Nanobody mutations against a TraR/DksA family regulator

A helical surface that mixes hydrophobic side chains with glutamates and lysines poses an awkward chemical problem: a binder has to cover the oily parts without stranding the neighbouring charges away from water. That was the site here, on a TraR/DksA family transcriptional regulator from Candidatus Jorgensenbacteria. All structures and outcomes below are computational predictions, not measurements, and only experiments could confirm them.

Target, possibly a single domain: MSLSEKQIKEFETRLLAEKKEIEEGIEKMRADLDFGDDTDHLDEEADETEEMTKFIGVKKPLEEKMAAIDVALERIKNGTYDKCESCGKEIELEVLEAAPESGLCKSCKIK

Starting nanobody: QVQLVESGGGLVQAGGSLKVSCAASGRLSALYRMAWFRQAPGKEREFVSGIGSSGTTYYADSVKGRFTISRDNTKNTVSLQMDSLKPEDTAVYYCAARSLLRGPGFRPEDADYWGQGTQVTVSS

Backbone model:
Amino acid sequence: MSLSEKQIKEFETRLLAEKKEIEEGIEKMRADLDFGDDTDHLDEEADETEEMTKFIGVKKPLEEKMAAIDVALERIKNGTYDKCESCGKEIELEVLEAAPESGLCKSCKIK
Amino acid sequence: QVQLVESGGGLVQAGGSLKVSCAASGRLSALYRMAWFRQAPGKEREFVSGIGSSGTTYYADSVKGRFTISRDNTKNTVSLQMDSLKPEDTAVYYCAARSLLRGPGFRPEDADYWGQGTQVTVSS
């Protein structure tokens, strides 16, 4: 039926840990690609441009995941974490175990 | 792309120690959880140890207290120090990377990149 308080707390802990990993990973990659006081950006080697393009390609999906995590954390505070945002039915435990940030039940995710 | 190269495997007597290392290419390694898996002949590949980009470590119950995983982001390397080795630790050890986009677990089917593996043999 509904998730227990213990289960919800466990999911909250996992969401917070996952958000921290994503935030720190993005910042480490950004710091590694930022040369600060160097102005030869247009003269960069192809390898550096390729690495920036790859970073941009993964940064956006990770930021979207962080946004979904923030929504899930707010739903925990509001007491609606385990209710599908689309249909209002309970979200299956197996869905939340695979993706704790999910706001949709299995059938609504297919759409 | 992330390319993974393992090193440090070898033959060691039971009770001994060995360190395996995994060098990750590319600057994107910080956006991946890194893990060691192992596969003995005739068995499925199994999780051994993992480490997140923030330094959080994970261990299979069979290796807790004997193995220590570490990550050096400056050198883009992940290392597994294996102490008190037993013959049942004999396997090919694989380094794996999985995107932070995936869920929090360490399933082999969720790895995005694998190394070629390094053989660890523990004689009795």
């Amino acid at each position: 039926m509904s998730l227990s308080e213990k289960q919800i707390k466990e999911f909250e802990t996992r969401l917070l840990a996952e958000k921290k990993e994503i935030e720190e990973g993005i910042e480490k990659m950004r710091a590694d690609l930022d040369f600060g006081d160097d102005t030869d950006h247009l003269d960069e080697e192809a390898d550096e441009t390729e690495e920036m393009t790859k970073f941009i390609g993964v940064k956006k999906p990770l930021e979207e995941k962080m946004a979904a995590i923030d929504v899930a954390l707010e739903r925990i505070k509001n007491g609606t974490y385990d209710k599908c945002e689309s249909c209002g039915k309970e979200i299956e435990l197996e869905v939340l175990e695979a993706a704790p940030e999910s706001g949709l039940c299995k059938s609504c995710k297919i759409k | 792309q992330v390319q993974l190269v393992e090193s440090g495997g070898g033959l060691v007597q039971a009770g001994g120690s060995l360190k395996v290392s995994c060098a990750a290419s590319g600057r994107l390694s910080a956006l991946y959880r890194m893990a060691w898996f192992r596969q003995a002949p005739g068995k499925e590949r199994e999780f051994v140890s993992g480490i997140g980009s923030s330094g959080t470590t994970y261990y299979a119950d069979s290796v807790k207290g004997r193995f220590t995983i570490s990550r050096d982001n400056t050198k883009n390397t992940v290392s597994l120090q294996m102490d008190s080795l037993k013959p049942e630790d004999t396997a090919v050890y694989y380094c794996a990377a999985r995107s932070l986009l995936r869920g929090p677990g360490f399933r082999p089917e969720d790895a995005d990149y694998w190394g070629q593996g390094t053989q660890v043999t523990v004689s009795s």

Numbering is sequential along each chain, with no antibody scheme. In the starting model, the nanobody's CDR1 lay around target Met29, CDR2 sat near target Glu21, and CDR3 reached target Pro61, Leu62 and Lys65. Each mutant was made from the baseline, meaning the best design so far, and compared with it.

Mutant 1. L28I ranked lower. In CDR1, Leu28 had packed against target Met29, Lys54 and Phe55, whereas the mutant could not be placed reliably. Isoleucine is just as hydrophobic but branches next to the backbone, so shape may have mattered here.

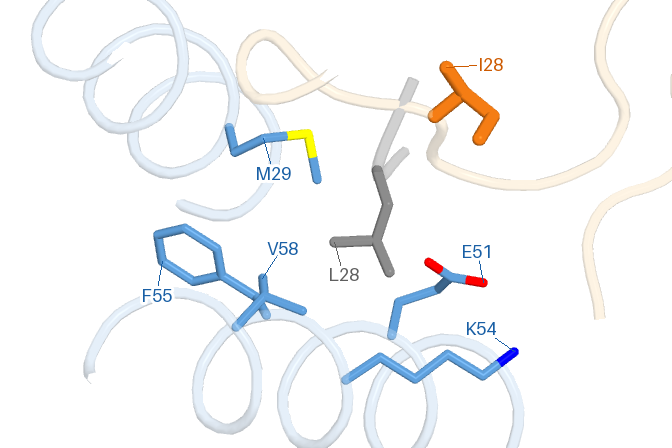
L28I near target Met29, Lys54 and Phe55, with the old side chain gray, the new one orange and target residues blue. Each close-up shows one of several predicted models, with close polar atoms joined by dashes; the description keeps to bonds found in a majority of the models.

Mutant 2. L28F/A30S was predicted to be tolerated, ranking about level, and the baseline was kept. Ala30, also in CDR1, had only grazed target Gly25 and Lys28. Serine is similarly small, and phenylalanine shares leucine's unbranched beta carbon, which may explain the tolerance, although the binding arrangement was uncertain.

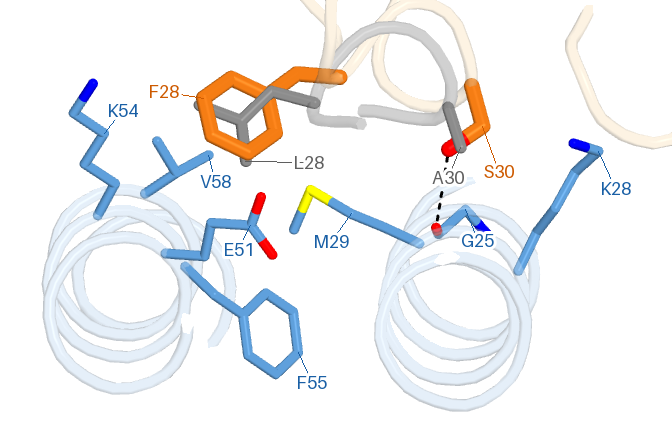
L28F/A30S with target Gly25, Lys28, Met29 and Phe55.

Mutant 3. With R33P, the nanobody was less likely to bind, by the model. Arg33 of CDR1 had formed a salt bridge with target Glu21, and no dependable pose emerged without it. Proline removes the charge and also constrains the backbone, and either could have been responsible.

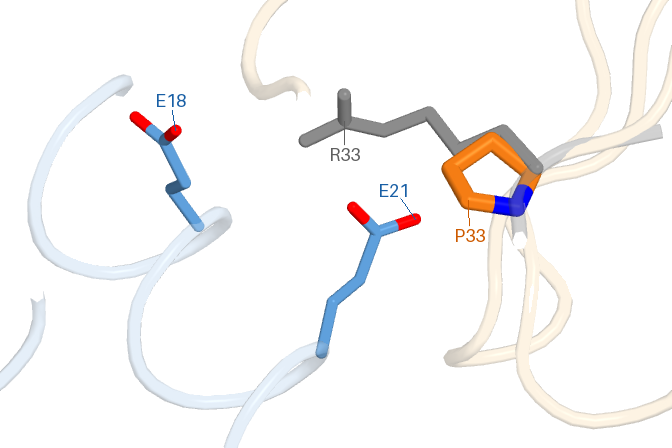
R33P beside target Glu18 and Glu21.

Mutant 4. L28F/S29D was predicted to be damaging and left the complex poorly defined. Ser29 in CDR1 had made no consistent target contact. Since Phe28 was tolerated alongside A30S, suspicion fell on the aspartate, perhaps for adding negative charge near an acidic surface, but it was not tested alone.

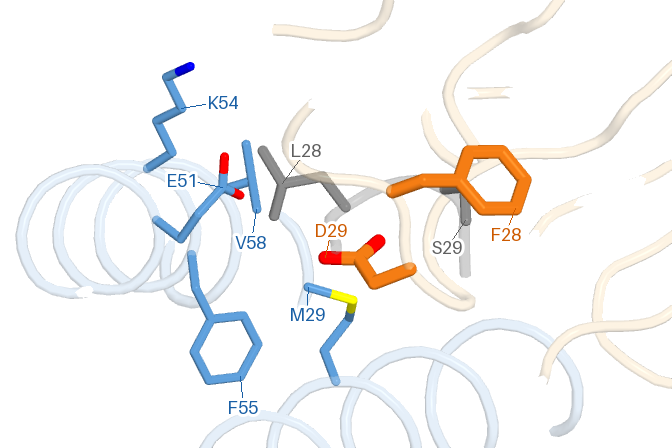
L28F/S29D with target Met29, Glu51, Lys54 and Phe55.

Mutant 5. L101Q ranked below the baseline. In CDR3, Leu101 had rested on target Pro61 and Leu62 while its backbone hydrogen-bonded to Lys65. The mutant had no trustworthy placement, plausibly because a polar amide makes a poor cover for those nonpolar side chains.

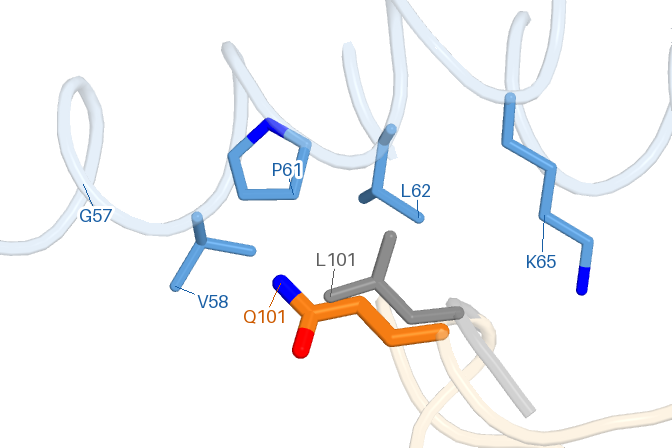
L101Q near target Pro61, Leu62 and Lys65.

Mutant 6. The modelled interface deteriorated with L31I/P104V, and the pose became uncertain. Leu31 of CDR1 had nestled among target Gly25, Ile26, Val58 and Leu62, while Pro104 of CDR3 touched target Pro100. Both replacements stayed hydrophobic, pointing to altered shape or loop geometry, but their effects could not be separated.

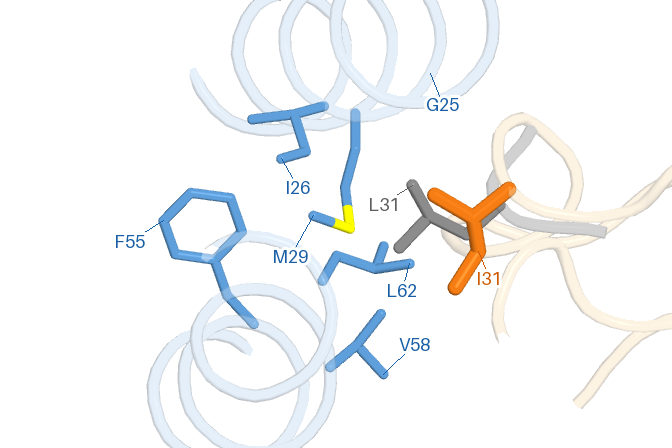
L31I among target Gly25, Ile26, Val58 and Leu62.

Mutant 7. A30I/L100Y ranked lower. Leu100 in CDR3 had packed on target Glu21 and Ile22, with a backbone hydrogen bond to Lys65, and Ala30 had sat at the edge of contact. Both side chains grew, so crowding at either was possible, though the model gave no firm arrangement to inspect.

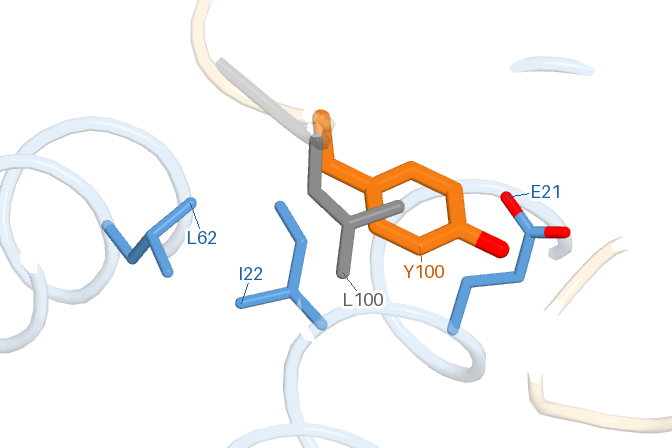
L100Y beside target Glu21, Ile22 and Leu62.

Mutant 8. L28V made binding less likely, by the model, and yielded no clear pose. Valine is shorter than leucine and may not have reached target Met29, Lys54 and Phe55. It also shares isoleucine's beta branch, a feature the tolerated phenylalanine lacked.

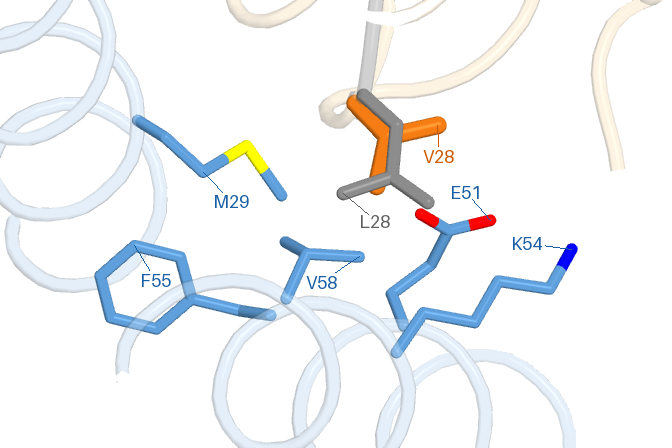
L28V facing target Met29, Lys54 and Phe55.

Mutant 9. The CDR3 pair L100R/L101I was predicted to be damaging. The two leucines had covered target Glu21, Ile22, Pro61 and Leu62, and their replacements could not be positioned with confidence. Arginine might seem a natural partner for Glu21, but any such benefit apparently failed to offset changing both leucines.

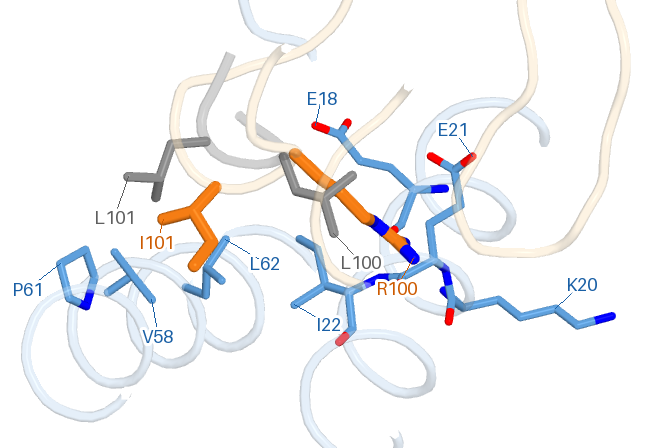
L100R/L101I with target Glu21, Ile22, Pro61 and Leu62.

Mutant 10. L101K also ranked lower, with an unresolved binding mode. It put a positive charge where leucine had met target Pro61 and Leu62, close to Lys65. Repulsion was conceivable, but neutral glutamine had lost ground too, so the loss of a well-fitting hydrophobic side chain was the simpler inference.

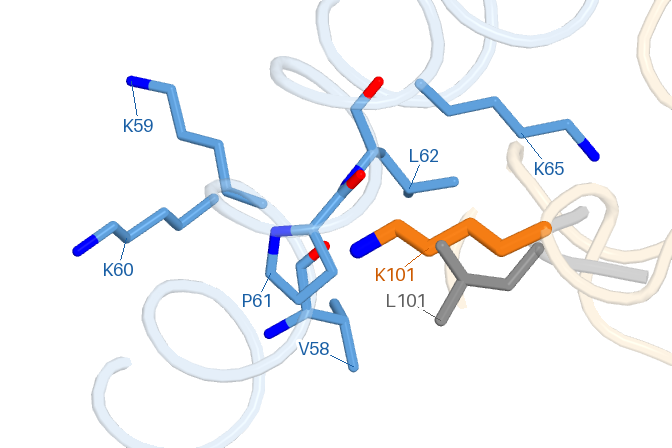
L101K near target Lys60, Pro61, Leu62 and Lys65.

Mutant 11. R98I ranked far higher and became the baseline. Neither arginine nor isoleucine at this CDR3 position touched the target consistently. Two hydrogen bonds actually disappeared, from nanobody Arg27 to the backbone of target Asp32 and from the backbone of nanobody Ser53 to target Lys28. The contacts did not explain the gain, though an indirect effect on loop conformation was possible.

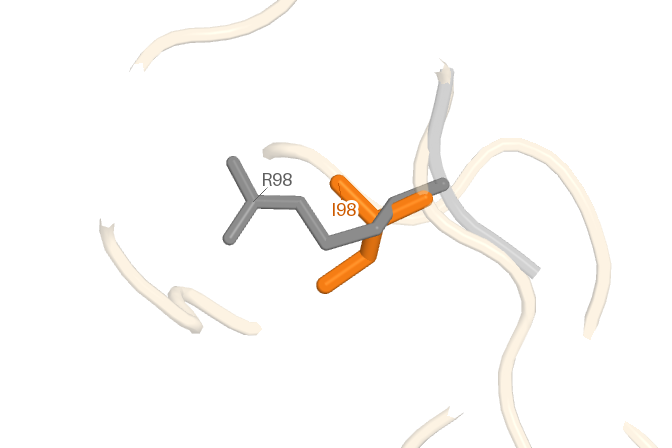
R98I, with no target residue close enough to be drawn.

Mutant 12. T56I/G105I left the ranking essentially unchanged and was not kept. In CDR2, Thr56 had brushed target Glu21, while Ile56 packed on Ala17. In CDR3, Ile105 reached target Ala98, where glycine had lacked a steady contact. These small hydrophobic additions apparently brought no net benefit.

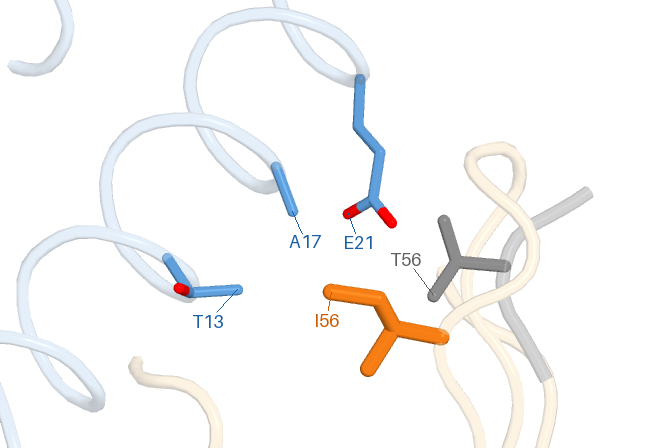
T56I near target Thr13, Ala17 and Glu21.

Mutant 13. With L28I/T56I, the modelled interface deteriorated. Ile56 packed on target Ala17 and Glu21, but Ile28 lost the contacts leucine had made with Met29 and Lys54. The neighbouring nanobody Arg27 also lost its salt bridge to target Glu51. Because L28I had already ranked lower alone, it was the likelier cause.

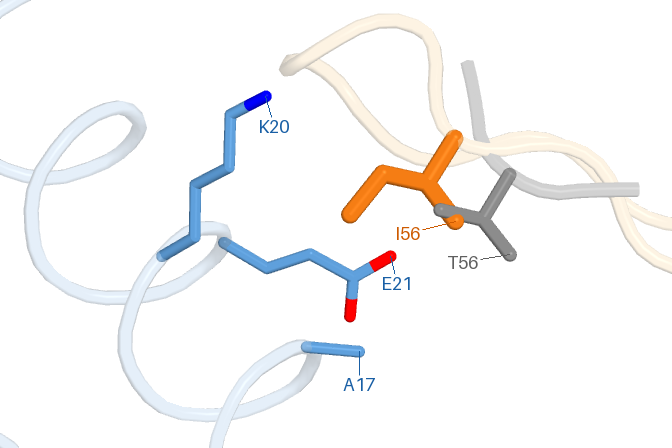
T56I alongside target Ala17, Lys20 and Glu21.

Mutant 14. L31V/S54R ranked far lower, and the nanobody had no convincing placement. In this baseline, Leu31 had contacted target Gly25, Met29, Phe55 and Leu62, and Ser54 of CDR2 had lain against Lys20. Valine could have underfilled the hydrophobic patch, while arginine brought bulk and like charge toward that lysine. Either or both may have contributed.

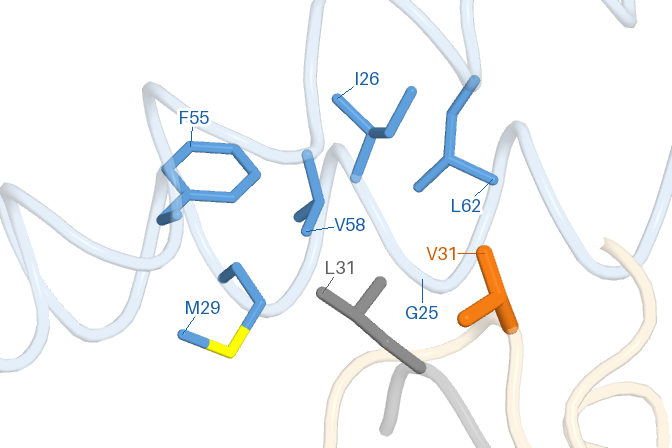
L31V among target Gly25, Met29, Phe55 and Leu62.

Mutant 15. R27P was predicted to be damaging. Arg27 in CDR1 had packed against target Glu48 and Glu51 and formed salt bridges with both. Proline kept only the packing on Glu51, and nanobody Pro104 lost contact with target Glu18. This acidic stretch seemed to favor a long, positive side chain.

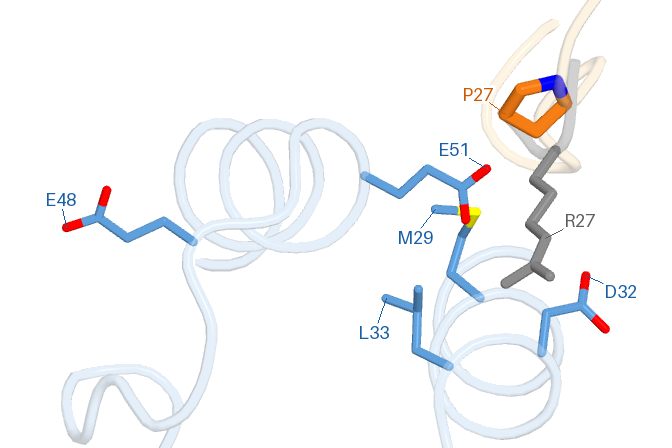
R27P near target Leu33, Glu48 and Glu51.

Mutant 16. P104D/G105I was predicted to be advantageous and was carried forward with R98I. Pro104 had packed on target Glu18 and Pro100, whereas Asp104 formed a salt bridge with Arg14, despite sitting near the like-charged Glu18. Ile105 added only glancing contacts with target Arg14, Glu97 and Ala98. The salt bridge was a plausible source of the gain, but neither mutation was tested alone.

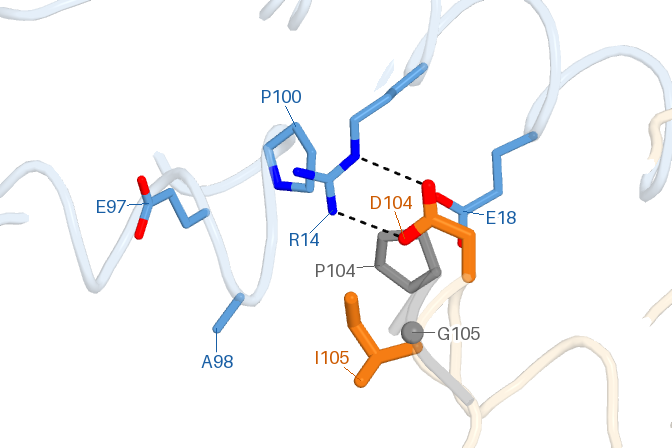
P104D/G105I with target Arg14, Glu18, Glu97 and Ala98.

Mutant 17. A30I left the nanobody far less likely to bind, by the model. Ala30 had now been packing directly on target Lys28, and with isoleucine no reliable pose was found. Together with the tolerated serine mutant and the lower-ranked A30I/L100Y, this suggested little room between CDR1 and the helix.

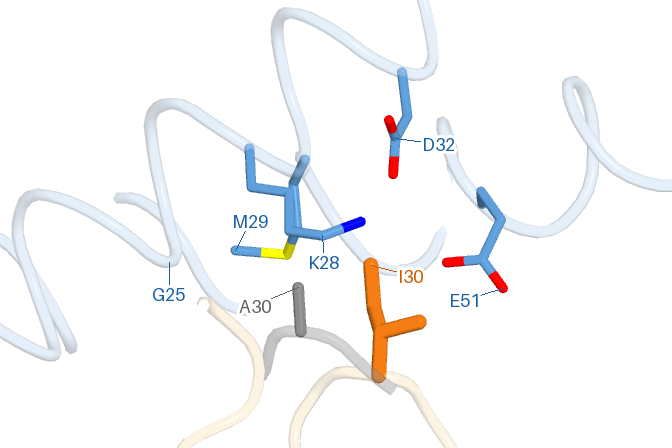
A30I beside target Gly25, Lys28 and Met29.

The best design overall was R98I/P104D/G105I. It ranked far higher than the starting nanobody, with moderate confidence in its predicted interface.

Final nanobody: QVQLVESGGGLVQAGGSLKVSCAASGRLSALYRMAWFRQAPGKEREFVSGIGSSGTTYYADSVKGRFTISRDNTKNTVSLQMDSLKPEDTAVYYCAAISLLRGDIFRPEDADYWGQGTQVTVSS

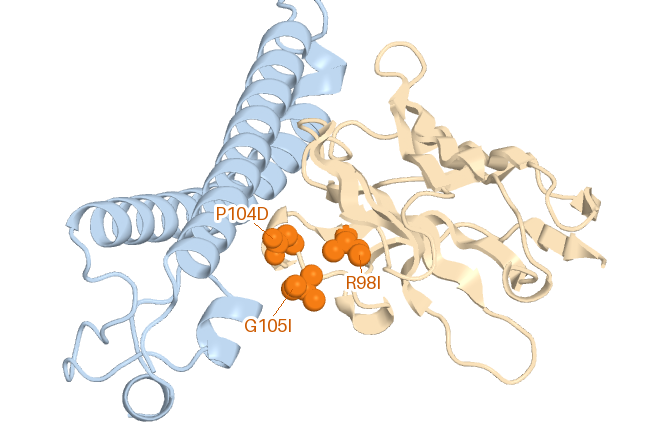
The final complex, with the target pale blue, the nanobody pale orange and side chains that differ from the start as orange spheres.

For this target, the predictions favored a hydrophobic centre of well-fitting leucines. In the final model, nanobody Leu28 covered target Met29 and Lys54, Leu31 met Gly25 and Met29, Leu100 met Glu21 and Ile22, and Leu101 covered Pro61 and Leu62. The evidence was clearest at positions 28 and 101, since the other two were only mutated in pairs. Position 30 appeared to need a small side chain against target Lys28.

Around that centre, the predictions favored complementary charges: nanobody Arg27 toward target Glu51, Arg33 toward Glu18 and Glu21, and Asp104, introduced with Ile105, toward Arg14. Nanobody Ser53 and Tyr58 both hydrogen-bonded to target Glu21, the serine to its backbone. Isoleucine was strongly preferred over arginine at nanobody position 98, despite lacking steady target contact. The changes to avoid, by the model, were beta-branched residues at 28, bulk at 30, polar or charged residues at 101, and proline in place of Arg27 or Arg33.